Interviewer: The starting design is a nanobody against a DUF6933 domain-containing protein from Gammaproteobacteria.

The target sequence: MTGPQKGHSRKPMIRLHCTKKLLAKLPLHASGSLKPKRPLPHAANDESESPLSGWHANLLTIQRRNCVLFVHDRTRFPLLATCLTKPDFAELDWWFQDALMNTLLKSGANEAQMGAAESALAELVCDSECDRSVQATMNRMGQDLEHLIWYDRLSISDLAPYRTGAWLADRPCTVKGVKGAIWPKREMLALLDTVKR

The starting nanobody: QVQLVESGGGSVQAGGSLRLSCAASGYTFLSYNFAWFRQAPGKGDERVAVIYTAFGPTNYADSVKGRFTISQDNAKNTVYLQMNSLKPEDTALYYCASGDIDADSPRYDNWGQGTQVTVSS

Predicted starting complex, target first:
């Protein structure tokens, strides 16, 4: 008789709530994990969530190029990945982490905050659930991005995604049901101060 | 100008270890991200590992997580890739690359010539 098997420790995950357009681009297992990089044969319901878990993401088509806008549920911190190809969608978790780390750097994250973010990273698990408040913020940020591109005559292929994400993060957001504005950059950096290992 | 020179490649049996080095001349490490890529015969480039500046946050391809470790030594201007529990599918030409943080792009502007790693069964 054996006790709990080694390697059955809880594995944290990051829940990504995708719009239907984005979900259609993603090669997913039934669990919501990405193929082919993460063959997860068992049900996803046993996973614990990372302190950074809870994001919404939308597919934006800008100048005929596919982009993804991510927005963190609690802090509304945005990430932008531009000009993704079909292979890039299969590697969305890489682009998520890359955008997070570089957008935090552009937002002035210090060494402890960067280490906290790294320690809280986990496998993305995607679904189609929707929080209307976060989706409203995500839609507004997408419109702000498209307006910036049009007014400044920018090419999406030359857009600086990390600096642009940091710019979106450094703007006040009005959240339904919350008095006053929140500042996604300040909220995310404050959250990371609580996550330090 | 900036230069990246890889070394430490070679042949090893499955289960073995190798440590790759990337000598980075002309760099201020706080201004750059460094990455290792690999290209197996007949395949495109695969992102293997990245280290984000001197702070040391890292990202790894799923195929190497837990086996490979990227690190840096700022005093020696060198980036390392420690490869443990090597498998035949790790056989590839390994490249070191750097991306300027101020260029604000997911592209890597500077590439080494590569060092061959061959893992036999």
């Amino acid at each position: 008789m054996t006790g709990p098997q080694k390697g059955h420790s809880r594995k944290p995950m990051i829940r990504l709530h995708c719009t239907k357009k984005l979900l259609a681009k993603l090669p997913l297992h039934a669990s919501g994990s990405l193929k082919p990089k993460r063959p997860l044969p068992h049900a996803a319901n046993d996973e614990s969530e990372s302190p950074l878990s809870g994001w919404h993401a939308n597919l934006l088509t800008i100048q005929r190029r596919n982009c993804v806008l991510f927005v963190h549920d609690r802090t509304r911190f945005p990430l932008l990945a531009t000009c993704l190809t079909k292979p890039d969608f299969a590697e969305l978790d890489w682009w998520f982490q890359d955008a997070l780390m570089n957008t935090l750097l552009k937002s002035g994250a210090n060494e402890a905050q960067m280490g906290a973010a790294e320690s809280a990273l986990a496998e993305l698990v995607c679904d189609s659930e929707c929080d209307r408040s976060v989706q409203a913020t995500m839609n507004r940020m997408g419109q702000d991005l498209e307006h910036l591109i049009w007014y400044d005559r920018l090419s999406i292929s030359d857009l600086a995604p990390y600096r642009t994400g940091a710019w979106l993060a450094d703007r006040p957001c009005t959240v339904k049901g919350v008095k006053g504005a929140i500042w996604p950059k300040r909220e995310m950096l404050a959250l990371l101060d609580t996550v330090k290992r | 100008q900036v230069q990246l020179v890889e070394s430490g490649g070679g042949s090893v049996q499955a289960g073995g270890s190798l440590r790759l080095s990337c000598a980075a001349s002309g760099y201020t490490f706080l201004s750059y991200n460094f990455a290792w890529f690999r290209q197996a015969p007949g395949k495109g480039d695969e992102r293997v590992a990245v280290i984000y500046t001197a702070f040391g946050p890292t990202n790894y391809a799923d195929s190497v997580k837990g086996r490979f470790t990227i690190s840096q030594d700022n005093a020696k201007n060198t980036v390392y890739l420690q490869m443990n529990s090597l498998k035949p599918e790790d056989t590839a030409l390994y490249y070191c690359a750097s991306g300027d943080i101020d260029a604000d792009s997911p592209r890597y502007d500077n590439w080494g010539q590569g060092t061959q790693v061959t893992v036999s069964s």

How does it sit on the target?

Designer: All structures and outcomes here come from a prediction model, not measurement, and real binding may differ. Numbering runs along each chain rather than following an antibody scheme. The nanobody's CDR2 lies across a helical surface spanning target W94 to E118. N33 in CDR1 hydrogen-bonds to target N102, framework R47 forms a salt bridge with target E91, and CDR3 reaches target K106 and A160 to R163.

Interviewer: Take D102->R/S105->Y in CDR3. D102 has a backbone hydrogen bond with target R163, while S105 has no stable contact. Would these mutations make the binder better?

Designer: Probably not; it looks far worse, with no reliable predicted placement. Arginine might be repelled by target K106 and R163, though the bulky tyrosine could also contribute.

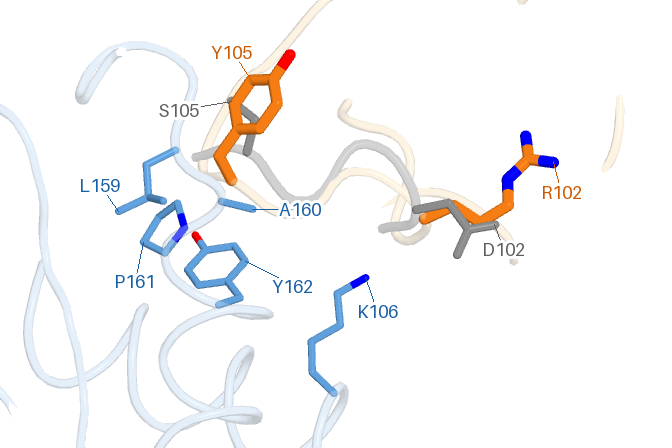
D102->R/S105->Y near target K106 and L159 to Y162, with old side chains gray, new ones orange and target residues blue. These views use one predicted model apiece and draw its polar contacts as dashes; the text follows the consensus of the predictions, so the two can differ.

Interviewer: A54->I/S105->L changes two binder residues without lasting target contacts. Does this variant show enhanced affinity?

Designer: Yes, predicted affinity is enhanced, and it becomes the incumbent, the design that further mutations build on. Neither new side chain makes a lasting contact, although binder R47 switches its salt bridge from target E91 to D98. The contacts do not clearly explain the gain.

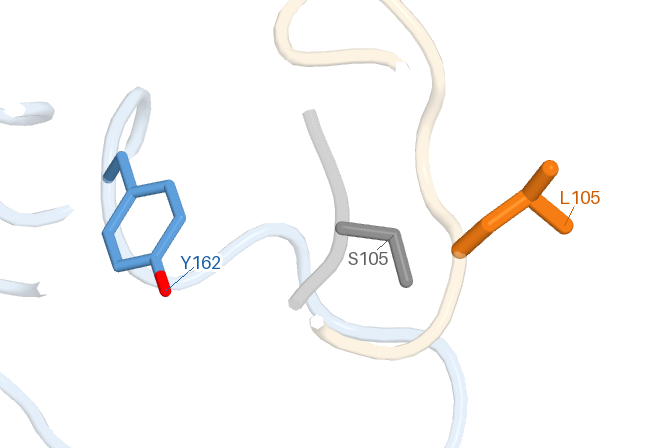
S105->L beside target Y162.

Interviewer: Consider T53->S/F55->Q. T53 grazes target L105, and F55 rests against target L105, N110, E111 and M114. Does the binder attach better afterward?

Designer: No, it is predicted to attach far less well, and finds no convincing position. Polar glutamine probably suits the leucine and methionine patch poorly, but the serine's effect cannot be separated out.

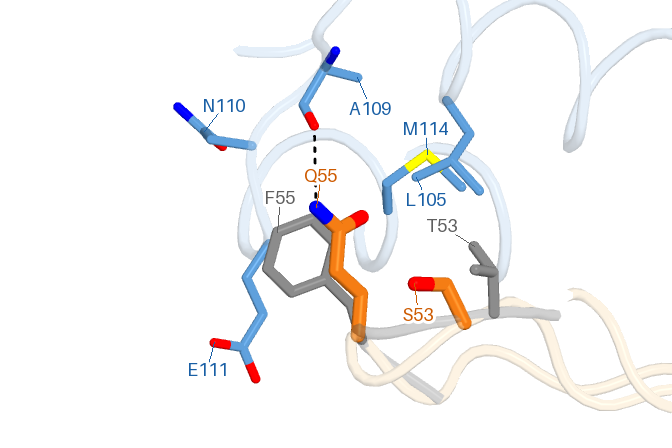
T53->S/F55->Q with target L105, N110, E111 and M114.

Interviewer: Binder Y52 hydrogen-bonds to target D98 and lies against D98 and M101. Would Y52->F be a step backward?

Designer: Yes, predicted binding worsens sharply, and the complex becomes uncertain. Phenylalanine keeps the ring and lacks only the hydroxyl, which suggests that the hydrogen bond to target D98 is an anchor.

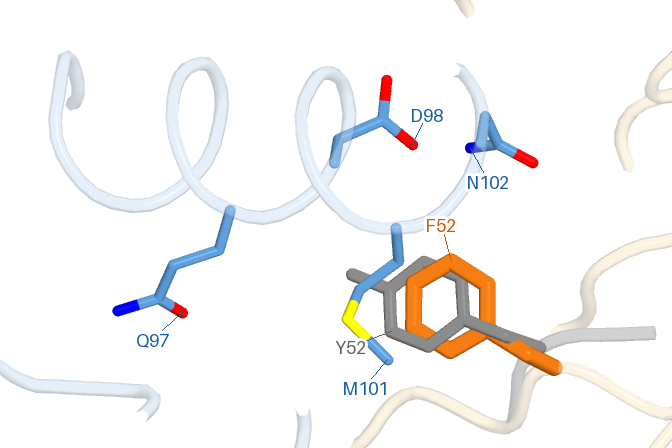
Y52->F among target Q97, D98, M101 and N102.

Interviewer: F55->M/D102->F replaces the ring on the target's L105 and M114 patch and the aspartate bonded to target R163. What is the net effect?

Designer: A large net loss in predicted binding, with no dependable arrangement. Flexible methionine may be a poor substitute for a flat ring, or the binder may miss its negative charge near target R163.

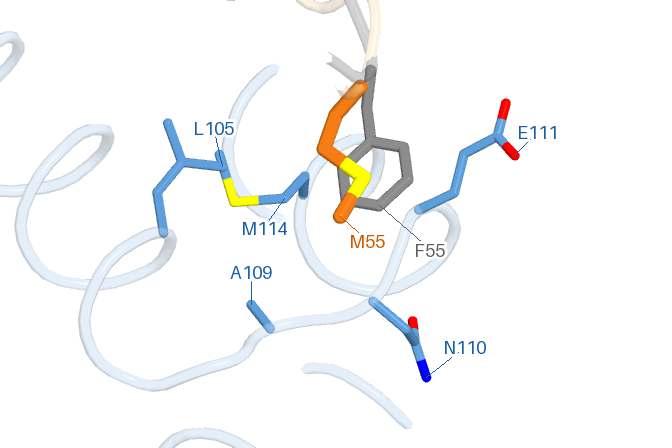
F55->M facing target L105, N110, E111 and M114.

Interviewer: Binder V50 sits against target W94. Would V50->A improve matters?

Designer: Probably not; it looks much worse. Alanine still touches target W94, but binder R47 loses its salt bridge to target D98, and binder N59 leaves target L121. The smaller side chain may underfill the space and let its neighbours shift.

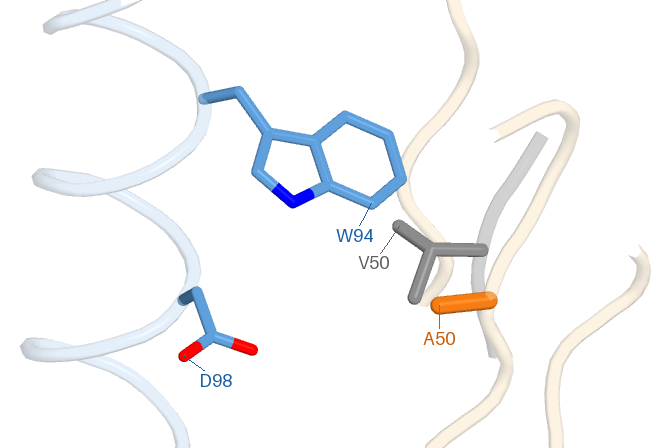
V50->A beside target W94 and D98.

Interviewer: Binder N33 hydrogen-bonds to target N102. Does N33->T enhance affinity over the incumbent?

Designer: No, predicted affinity is greatly diminished, and the binder cannot be placed with confidence. Threonine is polar too, but its shorter, branched side chain probably cannot reproduce the bond.

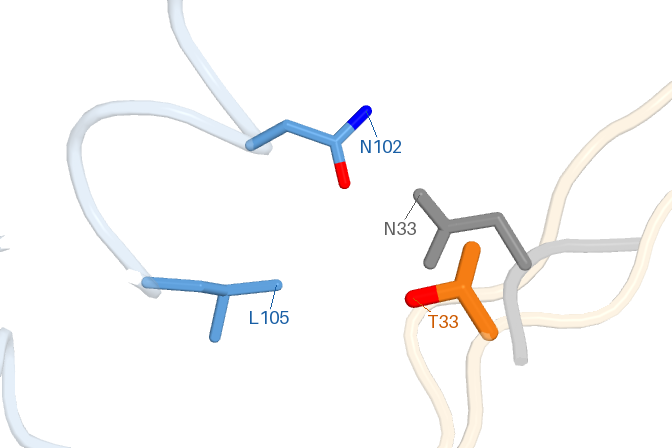
N33->T near target N102 and L105.

Interviewer: In D104->Y/L105->S, the outgoing aspartate touches target A160 and forms a salt bridge with target R163. The binder's L105 has no stable contact. Does this variant attach better?

Designer: Yes, it is predicted to attach far better, and becomes the incumbent. Y104 lies against target D158 and A160, while the restored S105 stays free. Binder D102 takes over the bridge to target R163, though binder I101 loses its backbone bond to target K106. Removing a negative charge near target D158 may help, but the two mutations share the result.

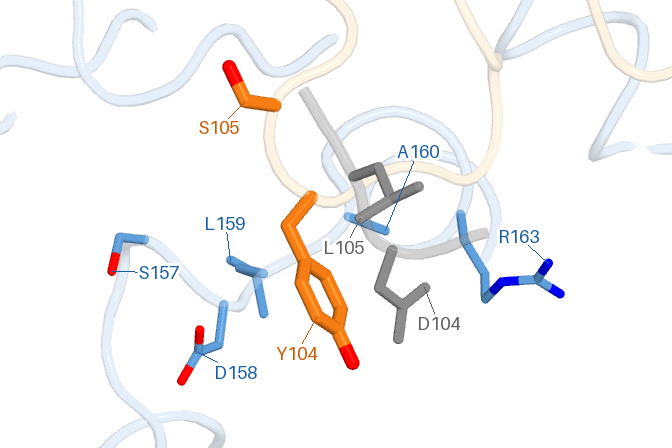
D104->Y/L105->S alongside target S157 to A160 and R163.

Interviewer: N33->W/I101->V alters the asparagine bonded to target N102 and an isoleucine touching target N102, K106 and Y162. Would that be a step backward?

Designer: Yes, modelled binding worsens greatly, leaving no trustworthy placement. As with threonine, losing the asparagine's bond is a plausible cause. Tryptophan may also crowd the helix, and valine offers less surface.

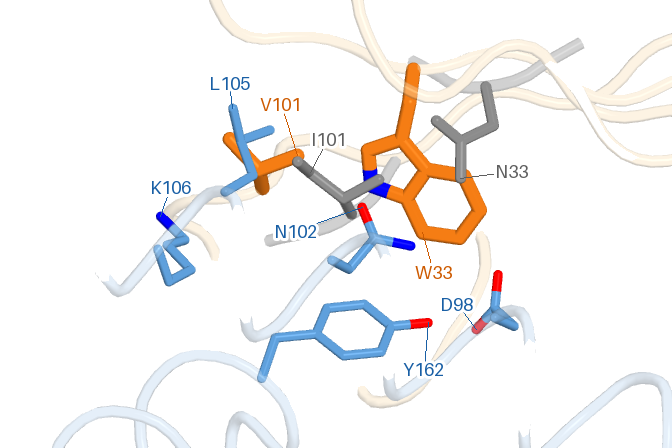
N33->W/I101->V with target D98, N102, L105, K106 and Y162.

Interviewer: Binder F55 covers the patch around target M114, and binder P106 meets target Y162. What is the net effect of F55->L/P106->L?

Designer: A heavy predicted loss, without a clear docking position. Leucine may not match the ring's broad face, and replacing proline may loosen CDR3. Either could be responsible.

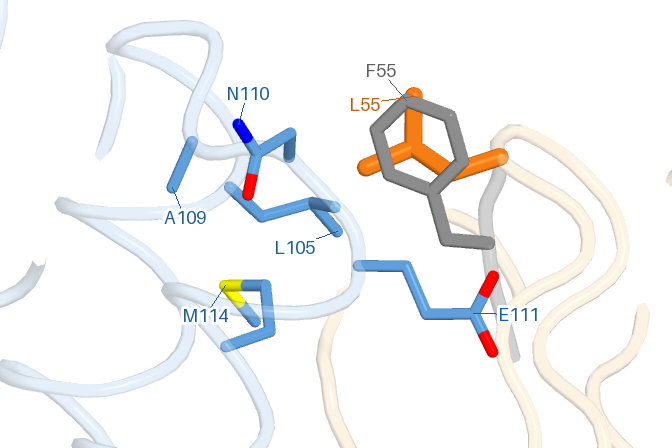
F55->L against target L105, A109, N110, E111 and M114.

Interviewer: Now I101->M/R107->Y. I101 touches target N102, K106 and Y162. R107 bonds to the backbone of target C83, pairs with target D88 and leans on target W95. Would the binder be better?

Designer: Probably not; it looks far worse. M101 makes a backbone hydrogen bond with target K106. Y107 bonds to the backbone of target T82 and touches target W95, P161 and Y162. These contacts apparently do not repay the lost salt bridge and isoleucine packing.

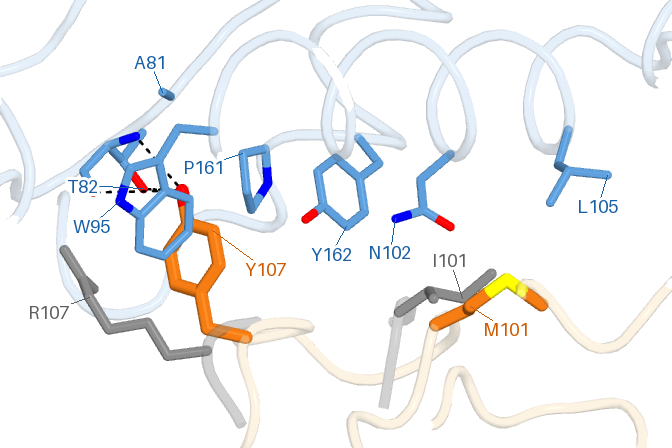
I101->M/R107->Y among target T82, W95, N102, P161 and Y162.

Interviewer: Binder G99, in CDR3, has no persistent target contact. Does G99->A enhance affinity?

Designer: Yes, computed affinity is enhanced, and this is the new incumbent. Alanine makes no persistent contact either, so contacts do not account for it. It may steady the loop, since it permits fewer backbone shapes than glycine.

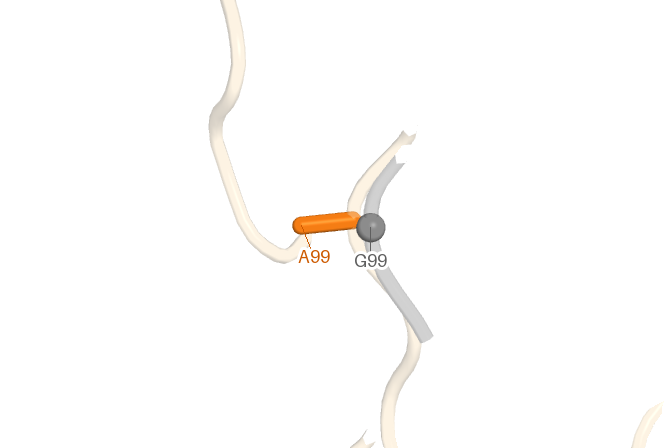
G99->A, with no target residue near enough to draw.

Interviewer: In the incumbent, I54 rests on target L105, and A103 brushes target A160 and P161. Does the binder attach better after I54->N/A103->L?

Designer: No, it is expected to attach less well. Both replacements keep those contacts. Elsewhere, binder Y104 loses target A160, while binder N59 and I101 pick up target W94 and Y162, respectively. Asparagine may be too polar for the target's leucine, or the larger residue at binder position 103 may nudge CDR3.

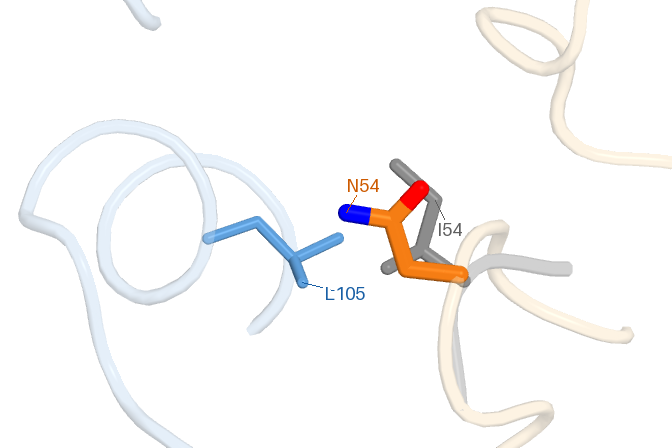
I54->N next to target L105.

Interviewer: A103->S/Y104->K changes that same alanine and the tyrosine lying along target D158, L159 and A160. Is that a step backward?

Designer: No, the prediction is more like standing still, so the incumbent stays. S103 still brushes target A160 and P161, and K104 lies on target D158 and L159. Lysine's long chain and positive charge may compensate for the ring beside that aspartate.

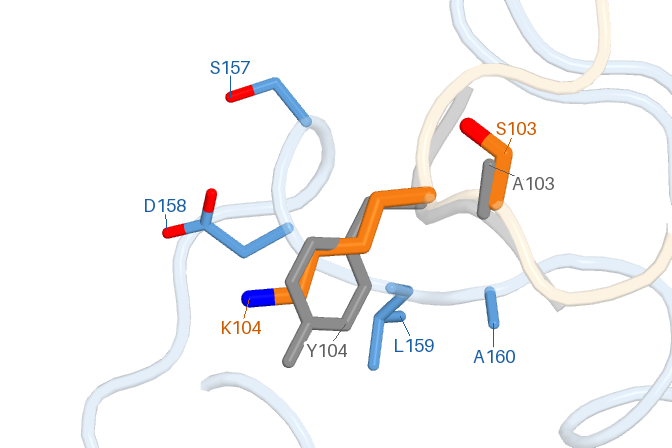
A103->S/Y104->K along target S157 to A160.

Interviewer: Binder T58 hydrogen-bonds to target E118 through both backbone and side chain. What is the net effect of T58->I?

Designer: A large net loss in modelled binding. The backbone bond survives, but isoleucine has no hydroxyl to offer the glutamate, which is the likely cause. Among other shifts, binder D62 loses a salt bridge to target K11.

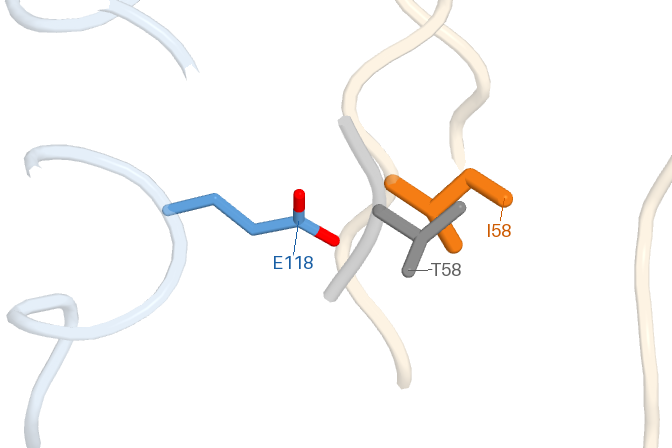
T58->I beside target E118.

Interviewer: Binder D102 now forms salt bridges with target K106 and R163. Would D102->Q make the binder better?

Designer: Probably not; it looks worse. Glutamine only skims target K106, and both bridges disappear. Between these positive residues, a neutral polar group seems unable to replace a negative charge.

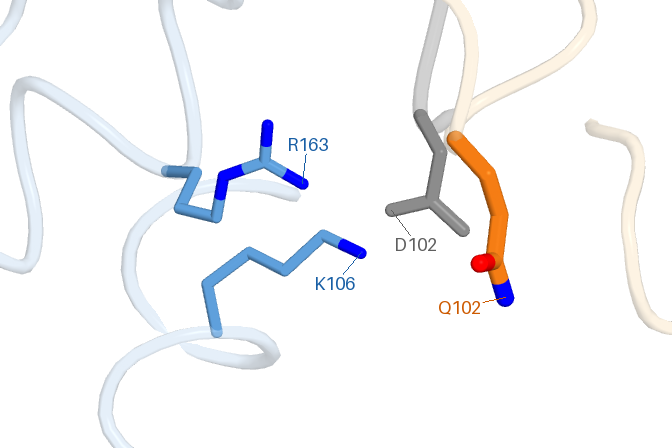
D102->Q with target K106 and R163.

Interviewer: P57->I/D102->S replaces that bridging aspartate and a proline nestled against target M101, M114 and E118. Is affinity enhanced?

Designer: No, it is predicted to be greatly diminished. I57 keeps the proline's partners, and S102 hydrogen-bonds to target K106, but the salt bridges are gone. Binder N59 gains a bond to target E118 while binder T58 loses its own, and binder V50 leaves target W94. A distorted CDR2 may compound the loss of charge.

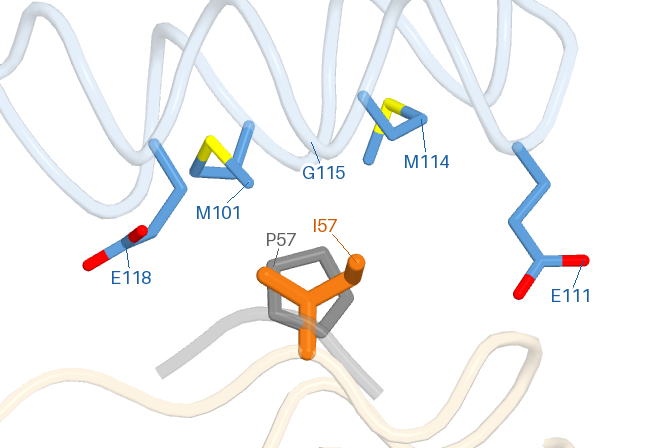
P57->I among target M101, E111, M114, G115 and E118.

Interviewer: What about Y104->K alone, replacing the ring on target D158, L159 and A160? Does the binder attach better?

Designer: No, predicted attachment is about as before, and the incumbent stays. Lysine touches only target D158, and binder I101 loses contact with target N102. An aromatic ring therefore seems unnecessary here.

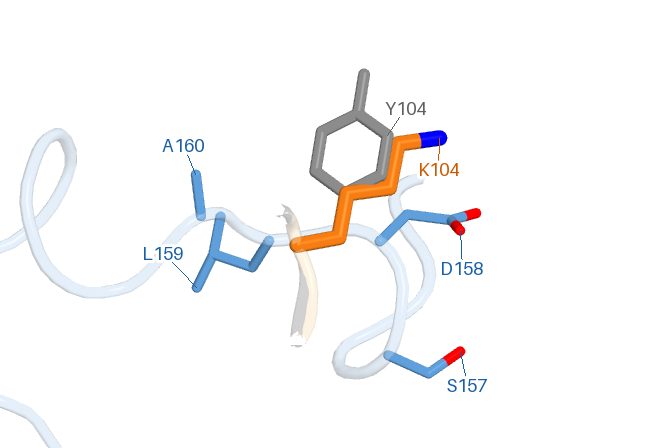
Y104->K near target S157, D158, L159 and A160.

Interviewer: Which design comes out best overall?

Designer: The one carrying A54->I/G99->A/D104->Y, with position 105 back at its original serine. It is predicted to bind far better than the starting design, and its interface is modelled with confidence.

Its sequence: QVQLVESGGGSVQAGGSLRLSCAASGYTFLSYNFAWFRQAPGKGDERVAVIYTIFGPTNYADSVKGRFTISQDNAKNTVYLQMNSLKPEDTALYYCASADIDAYSPRYDNWGQGTQVTVSS

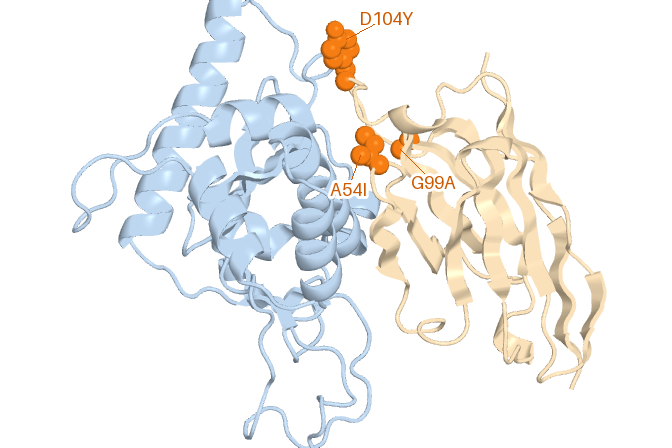
The final complex, with the target pale blue, the binder pale orange and side chains that differ from the start as orange spheres.

Interviewer: What does this target want from a binder?

Designer: The predictions favor precise hydrogen bonds along its helical face: binder N33 to target N102, the Y52 hydroxyl to target D98, and the T58 hydroxyl to target E118. They also favor the bulk of V50 against target W94. Single mutations support each of these. Paired mutations suggest, less firmly, keeping hydrophobic I54, aromatic F55 and rigid P57 over target M101, L105 and M114.

In CDR3, they favor a negative residue at 102 between target K106 and R163, and alanine over glycine at 99. Position 104 accepts tyrosine or lysine beside target D158, and aspartate may suit it less. I101, P106 and R107, with its bridge to target D88, look worth keeping, again on paired evidence. The predictions argue against stripping the anchoring hydroxyls, shrinking V50, neutralizing D102, or assuming that a similar side chain can make the same bond.